Reshaping a nanobody against a VRR-NUC domain protein

An arginine on a helix near the end of the target does double duty in the starting complex: it pairs with a nanobody aspartate while hydrophobic side chains rest against it. The target is a VRR-NUC domain-containing protein from Desulfovibrio. All structures and binding outcomes here are computed, not measured.

Target sequence: MPTPKIGRVRKIIPSEHAEQAALFDWWNLQHADRRELLFAIPNGGARTAITGARLKAEGVRKGIPDVFLALPCGGHAGLWIEMKRQAGSHPTPTQAAMLARLRNVGYAAKVCCGFDEAKAAIERYLAGREV

Starting nanobody: QVQLQESGGGLVQPGGSLRLSCAASGFTIGYYAMGWFRQAPGKEREFVAASLAGGGRTNYADSVKGRFTISTDNAKNTVYLQMNSLNSGDTAVYYCAASDFVLGNTLSEKDVKYWGQGTQVTVSS

Backbone model:
């Protein structure tokens, strides 16, 4: 007699990783000719043995945004995006200060809650005149 | 929980001055672009002035340049609009605005994240 087996159905909750991956899927398809100009800033080491002192010595900065578009446009040197997974999310004080600093030295920067906001921010940015 | 509260509007004679204030709560103004918009009766809301995040850089609509000055007091979490040499064309509801996304040197209405309730400025003889 066959035994009914019901695998555990895992509810998939959208994550910051999933939203960011969707952004890159879109970018790589839509902008294949300049795909390398959008890239991510990894948030720390691949190994748990890396200490805070070692990461700092190697130039890791708290609050650096997750994604950068290395394309000058509309008088800005590029676009920084801090990814959040849900609407109403706010940057930490460290992230907010870094975003403000980046704006003051000539970048555009935005906190984007999910793929749709990030896509719209890139499209708004690119609507300016490319240099 | 975010709030922008304008004050300082009122009736003033041509050539007079007013200072508008916008007190912010629920966020730190130094990390946002802060600005002012205005809407005259029967007209679309228009940009007046902006102070870009991190201080220093400001921009003004041509119609107010040289007469209006935007400034900030980070300790009070408050942005100001000093309005001098007022004329009848300045009669409007003035709105405080905050944005985390500025393209170019102008704050676009579509990029405004938080709005104040507005304060009336009336310039009449």
């Amino acid at each position: 007699m066959p035994t009914p087996k019901i695998g555990r159905v895992r509810k998939i909750i959208p994550s910051e990783h999933a939203e960011q991956a969707a952004l890159f899927d879109w970018w790589n398809l839509q902008h294949a000719d300049r795909r390398e100009l959008l890239f991510a800033i990894p948030n720390g080491g691949a190994r748990t043995a890396i200490t805070g002192a070692r990461l700092k010595a190697e130039g890791v900065r708290k609050g650096i945004p997750d994604v950068f578009l290395a394309l000058p446009c509309g008088g800005h040197a590029g676009l920084w995006i801090e990814m959040k997974r849900q609407a109403g999310s706010h940057p930490t004080p460290t992230q907010a200060a870094m975003l403000a600093r980046l704006r003051n030295v000539g970048y555009a920067a935005k906190v984007c809650c999910g793929f749709d906001e990030a896509k719209a921010a890139i499209e708004r940015y690119l609507a300016g005149r490319e240099v | 929980q975010v709030q922008l509260q304008e004050s300082g509007g009122g009736l003033v004679q041509p050539g007079g001055s007013l200072r508008l204030s916008c007190a912010a709560s629920g966020f730190t103004i130094g990390y946002y672009a802060m600005g002012w918009f205005r809407q005259a009766p029967g007209k679309e809301r228009e940009f007046v002035a902006a102070s870009l995040a991190g201080g220093g850089r400001t921009n003004y609509a041509d119609s107010v340049k040289g007469r209006f000055t935007i400034s900030t007091d980070n300790a009070k979490n408050t942005v100001y609009l000093q309005m001098n040499s007022l004329n009848s064309g300045d009669t409007a509801v003035y709105y405080c605005a905050a944005s985390d996304f500025v393209l170019g040197n102008t704050l676009s209405e579509k990029d405004v994240k938080y709005w104040g309730q507005g304060t009336q400025v009336t310039v009449s003889s």

That arginine is target R124, and it meets the binder's CDR3 loop. CDR1 and CDR2 face a helix that includes target A96 through N104. Each design is made from, and compared with, the best so far, called the baseline.

What happens with G55L and G104L? Binder G55 grazes target N104, and the backbone of G104 hydrogen-bonds to target H76. The design is expected to be a much weaker binder, with no reliable placement on the target. Glycine allows tight turns and close approaches, which leucine may obstruct in either loop.

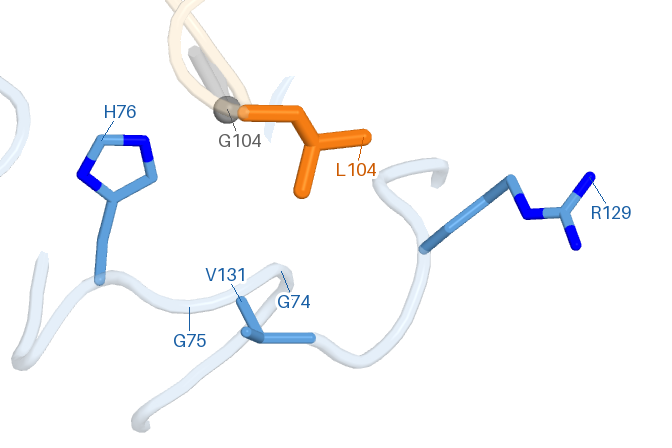
G104L near target G75, H76 and R129, with the old side chain in gray, the new in orange and target residues in blue. Each close-up shows one of several predicted models, with close polar atoms joined by dashes; the text follows the consensus of the predictions, so the two can differ.

How do G30N, L103H and K110W fare? Binder G30 brushes target A100, binder K110 brushes R124, and L103 rests on target R124 and Y125. A far weaker binder is predicted, and its position is uncertain. Polar histidine may suit that surface less than leucine, though any of the swaps could be responsible.

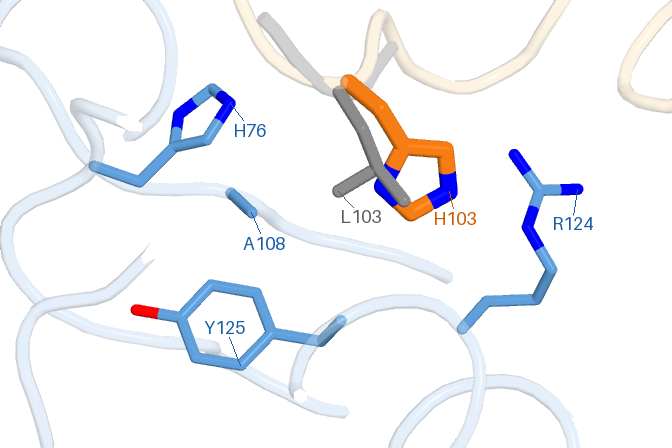
L103H, overlaid on the baseline pose, beside target H76, R124 and Y125.

What if K110W comes with Y31M and F101M instead? Binder Y31 lies on target A96 and A97 and bonds through its backbone to R103, while F101 sits among target L79, K110, A121 and R124. This too is expected to bind much more weakly. No clear pose emerges, perhaps because flexible methionines replace rigid rings poorly.

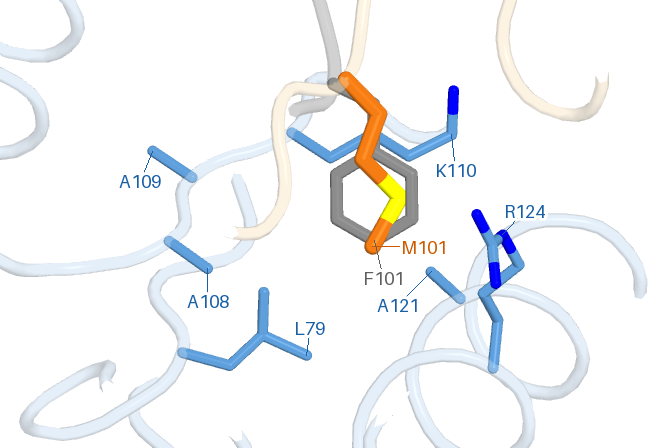
F101M among target L79, K110, A121 and R124.

How about G55V with L103F? These enlarge the binder's glycine beside target N104 and its leucine on target R124 and Y125. The prediction is a much weaker binder with no settled fit. Valine may restrict the CDR2 backbone, or the ring may be awkward in CDR3.

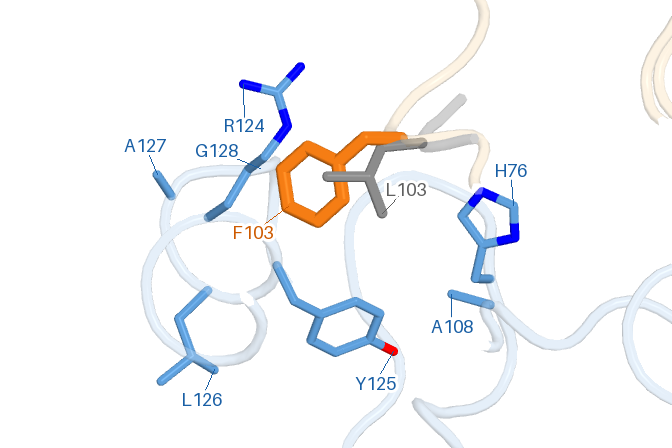
L103F near target H76, R124 and Y125.

What do G54Y and D111T do? The backbone of binder G54 bonds to target N104, and D111 forms the salt bridge with target R124. Expected binding falls sharply. The new contacts cannot be trusted, but threonine has no charge to offer arginine, and tyrosine may crowd CDR2.

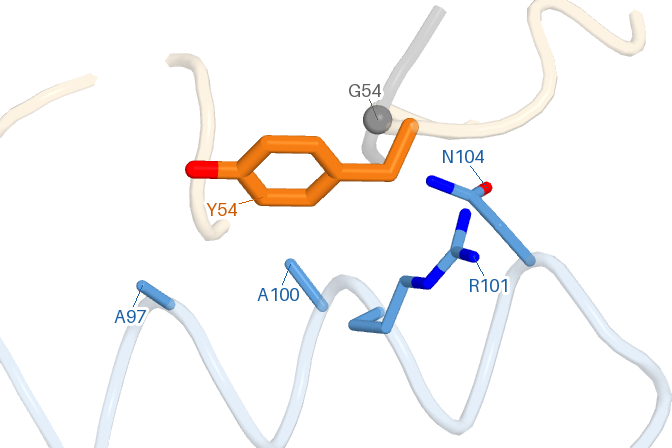
G54Y, overlaid on the baseline pose, near target A100, R101 and N104.

And G54T with L103Y? The same glycine at target N104 changes, now alongside the leucine on target R124 and Y125. The pair is expected to make a far weaker binder, without a dependable pose. Added bulk or a poorly placed hydroxyl at either position could explain it.

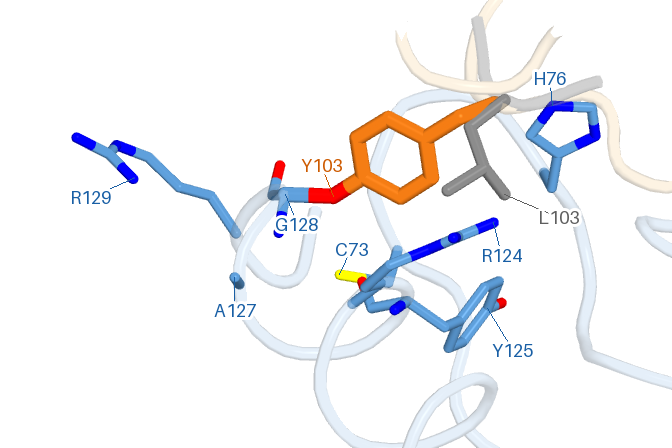
L103Y beside target H76, R124 and Y125.

What comes of D100R and F101A? Binder D100 has a salt bridge to target K110 and a backbone hydrogen bond to target R103, and F101 fills the patch around target L79. Predicted binding is far weaker, and the complex is unresolved. Likely causes are a positive charge facing the target's lysine and the loss of the ring's packing.

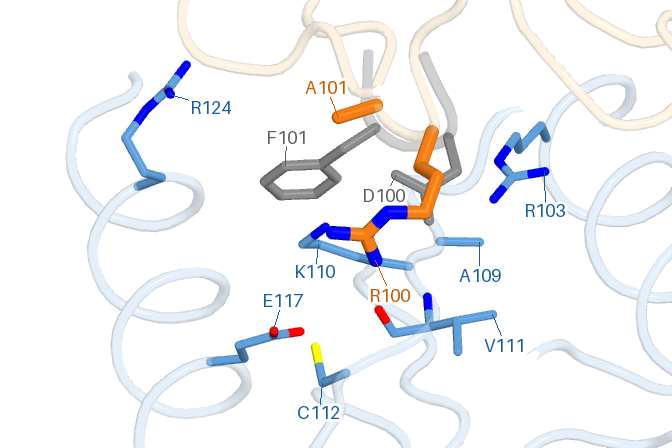
F101A and D100R, overlaid on the baseline pose, with target R103, K110 and R124.

Does D100R behave differently beside F101Y? The aspartate paired with target K110 still goes, but its neighbor stays aromatic. Again a much weaker binder is expected, with no convincing placement. Keeping a ring is not enough, which casts suspicion on the charge reversal, although tyrosine's hydroxyl could also hurt.

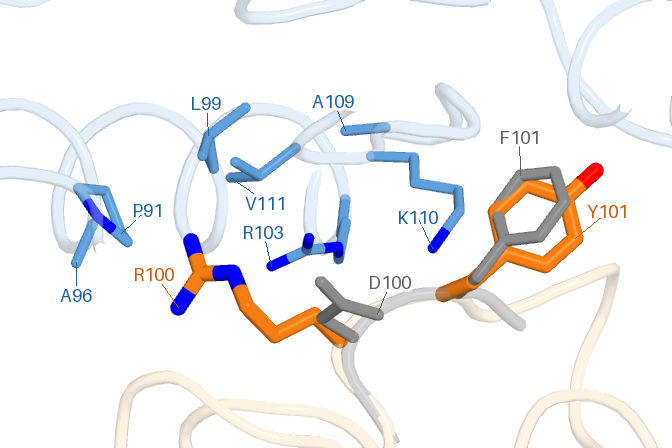
F101Y and D100R, overlaid on the baseline pose, with target L99, R103 and K110.

What about F101L with L103A? Both original side chains lean on target R124, with F101 also reaching L79 and L103 reaching Y125. The design should bind far more weakly, according to the prediction. Its pose is unclear, but shrinking both residues probably leaves too little hydrophobic surface to bury.

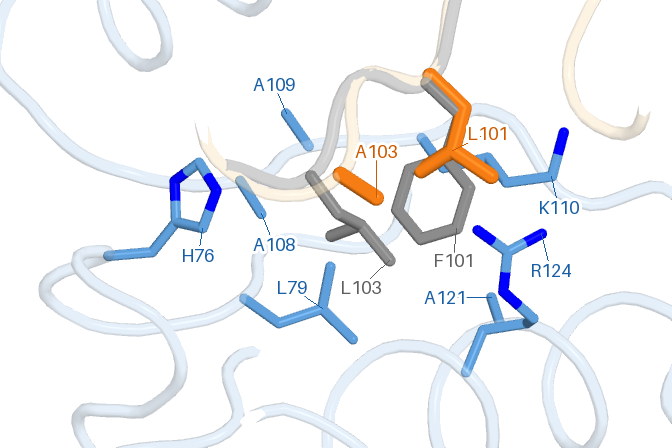
F101L and L103A, overlaid on the baseline pose, near target L79, A121 and R124.

How does the binder take Y31F and L103W? One swap removes the hydroxyl from the tyrosine on target A96 and A97, and the other enlarges the leucine on R124 and Y125. Much weaker binding is expected. With no firm pose, an oversized tryptophan and a missing hydroxyl both remain plausible reasons.

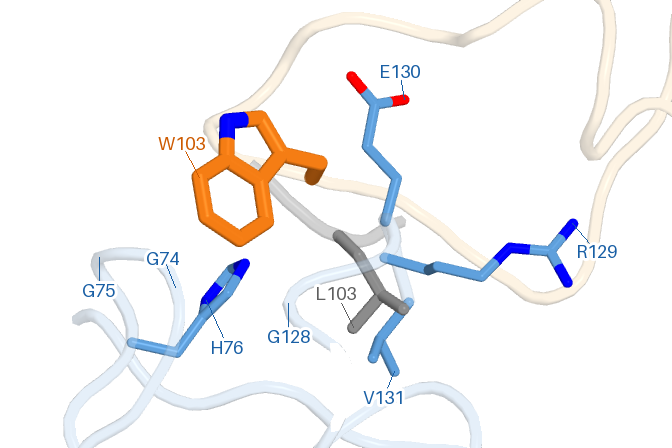
L103W near target H76, G128 and R129.

What follows from L52F, A53G and L103R? Binder L52 has no consistent contact, A53 skims target R103 and N104, and L103 lies against target R124 and Y125. This is predicted to be a far weaker binder, and it finds no definite position. An arginine next to target R124 may be repelled, though the CDR2 swaps could contribute.

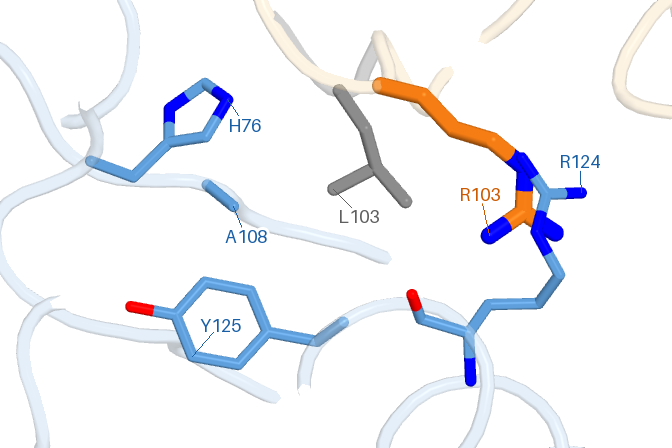
L103R, overlaid on the baseline pose, beside target H76, R124 and Y125.

Where do F27W, A53Y and L103I lead? Binder F27 makes no lasting contact, A53 only just reaches target R103 and N104, and L103 covers R124 and Y125. The design is expected to be a stronger binder, and all three swaps enter the baseline.

W27 now meets target H90, Y53 lies on target R103, and I103 adds target H76 to the leucine's contacts. Binder Y31 leaves A96 and A97 to press against target R103 and hydrogen-bond to the backbone of V111, while F101 gains target A109. The benefit may come from this wider reseating, and no single swap can claim it.

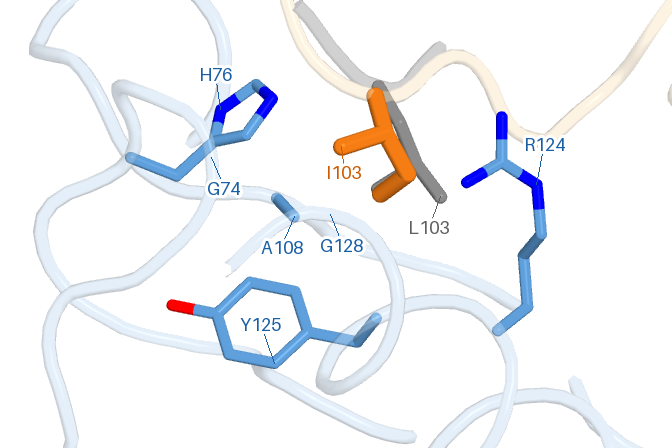
L103I with target H76, R124 and Y125.

From here, what do G30L and Y53A change? Binder G30 has no regular partner, and Y53 rests on target R103. Predicted binding strengthens, so both swaps are kept. L30 spreads over target A96, A97 and A100, and the restored A53 touches target R103 and N104. Binder K113 also no longer sits near the like charge of target K110. The small alanines plausibly offer leucine an open, nonpolar shelf that glycine cannot cover.

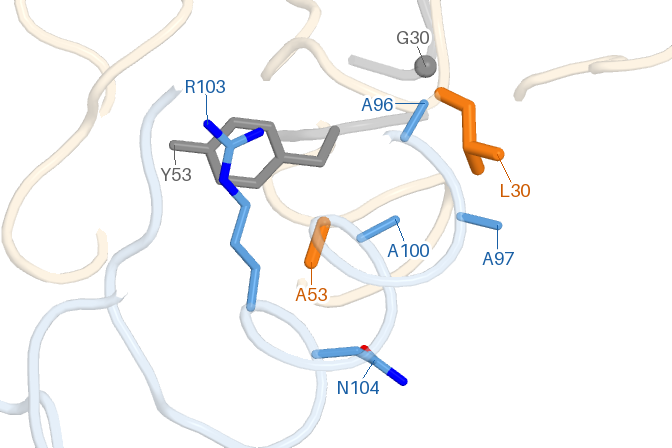
Y53A and G30L along target A96, A97, A100, R103 and N104.

What is the effect of W27A and I103L? Binder W27 both packs against and hydrogen-bonds to target H90, and I103 touches target H76, R124 and Y125. A stronger binder is expected, and this becomes the baseline. A27 still reaches H90, L103 keeps R124 and Y125, and binder R57 gains a hydrogen bond to the backbone of target R103. The tryptophan appears dispensable, though the contacts at the swapped positions do not explain the gain.

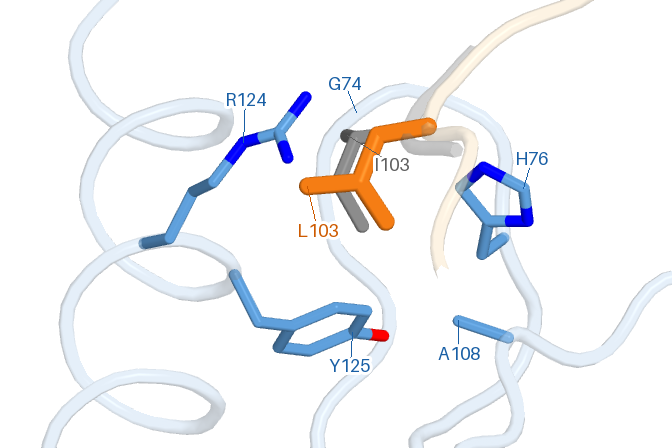
I103L near target H76, R124 and Y125.

How do D100E and F101L compare? Binder D100 links to target K110 and R103, while F101 nestles among target L79, A109, K110, A121 and R124, with a backbone bond to the last. The result is expected to be a much weaker binder, lacking a credible pose. Charge and hydrophobic character are preserved, so length or shape probably matters at one or both positions.

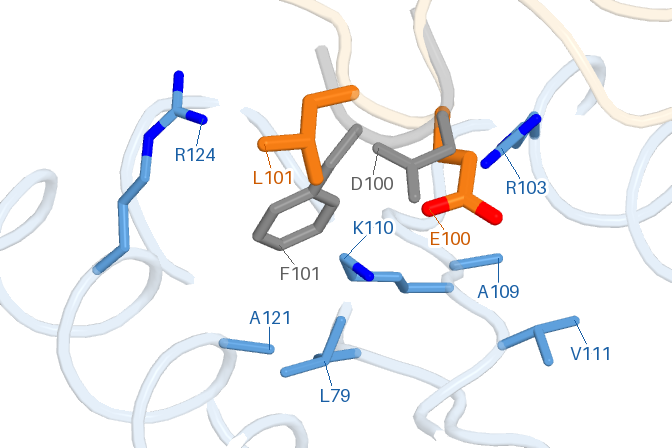
F101L and D100E, overlaid on the baseline pose, with target L79, R103, K110 and R124.

What happens with A27Y and A53K? Binder A27 touches target H90, and A53 sits against target R103 and N104, bonding to N104 through its backbone. Predicted binding drops steeply. Y27 bonds to the backbone of target P91, K53 retains only R103, and binder K110 settles against R124, but L30 comes off its alanine shelf. The larger residues may shift the nanobody, costing more than the new contacts repay.

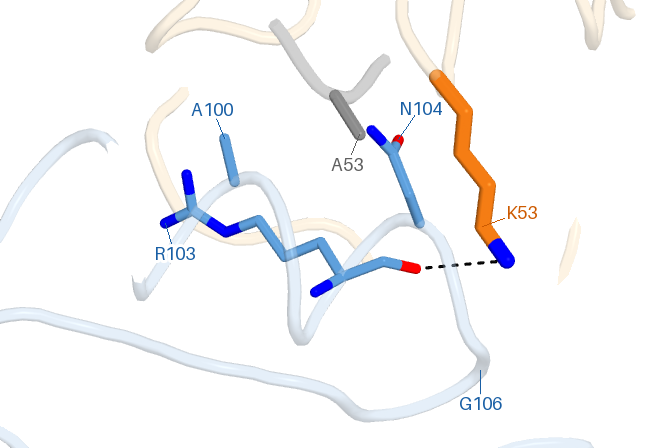
A53K beside target A100, R103 and N104.

What of A27F, L30G and F101Y together? The outgoing residues contact target H90, the alanine shelf and the L79 patch, respectively. A far weaker binder is predicted, with its placement in doubt. Glycine gives up leucine's packing, and tyrosine may push a hydroxyl into nonpolar surroundings, but neither effect is separated from that of A27F.

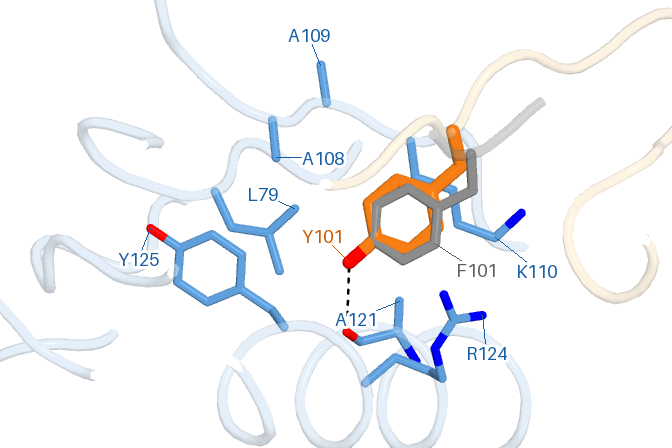
F101Y among target L79, A109, K110, A121 and R124.

And how do L30F and L52D turn out? Binder L30 covers target A96, A97 and A100, while L52 lightly brushes target R103. This design is expected to bind much more weakly and has no trustworthy pose. The ring may fit the shelf poorly, or aspartate may unsettle CDR2.

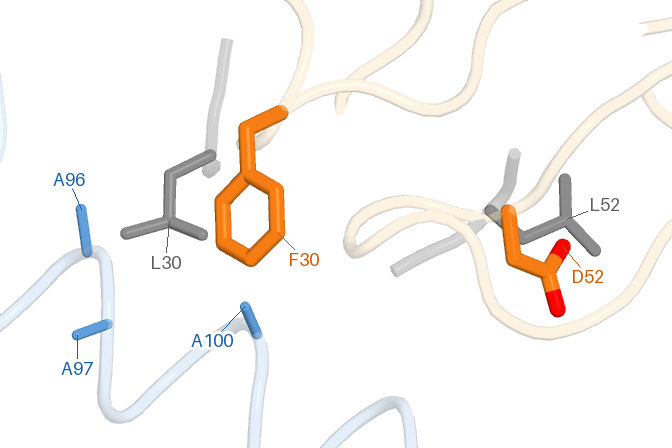
L30F and L52D with target A96, A97 and A100.

The best design overall is the baseline reached with W27A and I103L, which is expected to be a far stronger binder than the start and has a confidently predicted interface. Positions 53 and 103 have returned to their original residues, leaving F27A and G30L as the net changes.

Final nanobody: QVQLQESGGGLVQPGGSLRLSCAASGATILYYAMGWFRQAPGKEREFVAASLAGGGRTNYADSVKGRFTISTDNAKNTVYLQMNSLNSGDTAVYYCAASDFVLGNTLSEKDVKYWGQGTQVTVSS

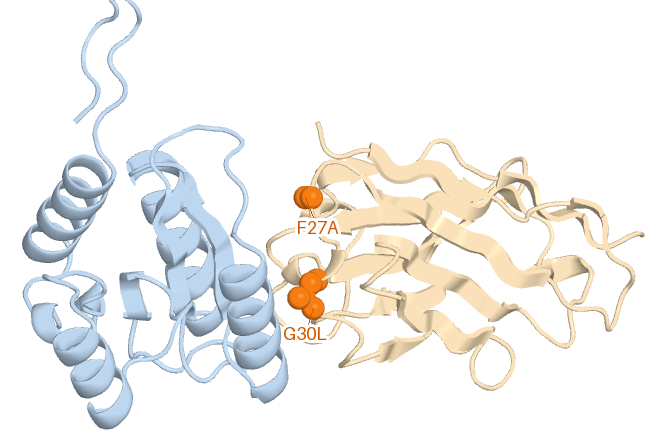
The final complex, with the target in pale blue, the binder in pale orange and side chains that differ from the start as orange spheres.

For this target, the predictions favor a CDR3 with aspartates at 100 and 111 facing target K110 and R124, phenylalanine at 101 in the patch around target L79, and leucine or isoleucine at 103 against target R124 and Y125. Binder G104 adds a backbone bond to target H76. In CDR1 they favor leucine at 30 on the alanine shelf and tyrosine at 31 against target P91, L99, R103 and V111, with alanine sufficient at 27. In CDR2, a small A53 fits against target R103 and N104, and R57 bonds to the target backbone.

The predictions argue against positive charge at binder 100 or 103, rings at 103, replacing F101, and adding side chains to glycines 54, 55 and 104. Each of those swaps comes with others, so these cautions are inferences from combinations.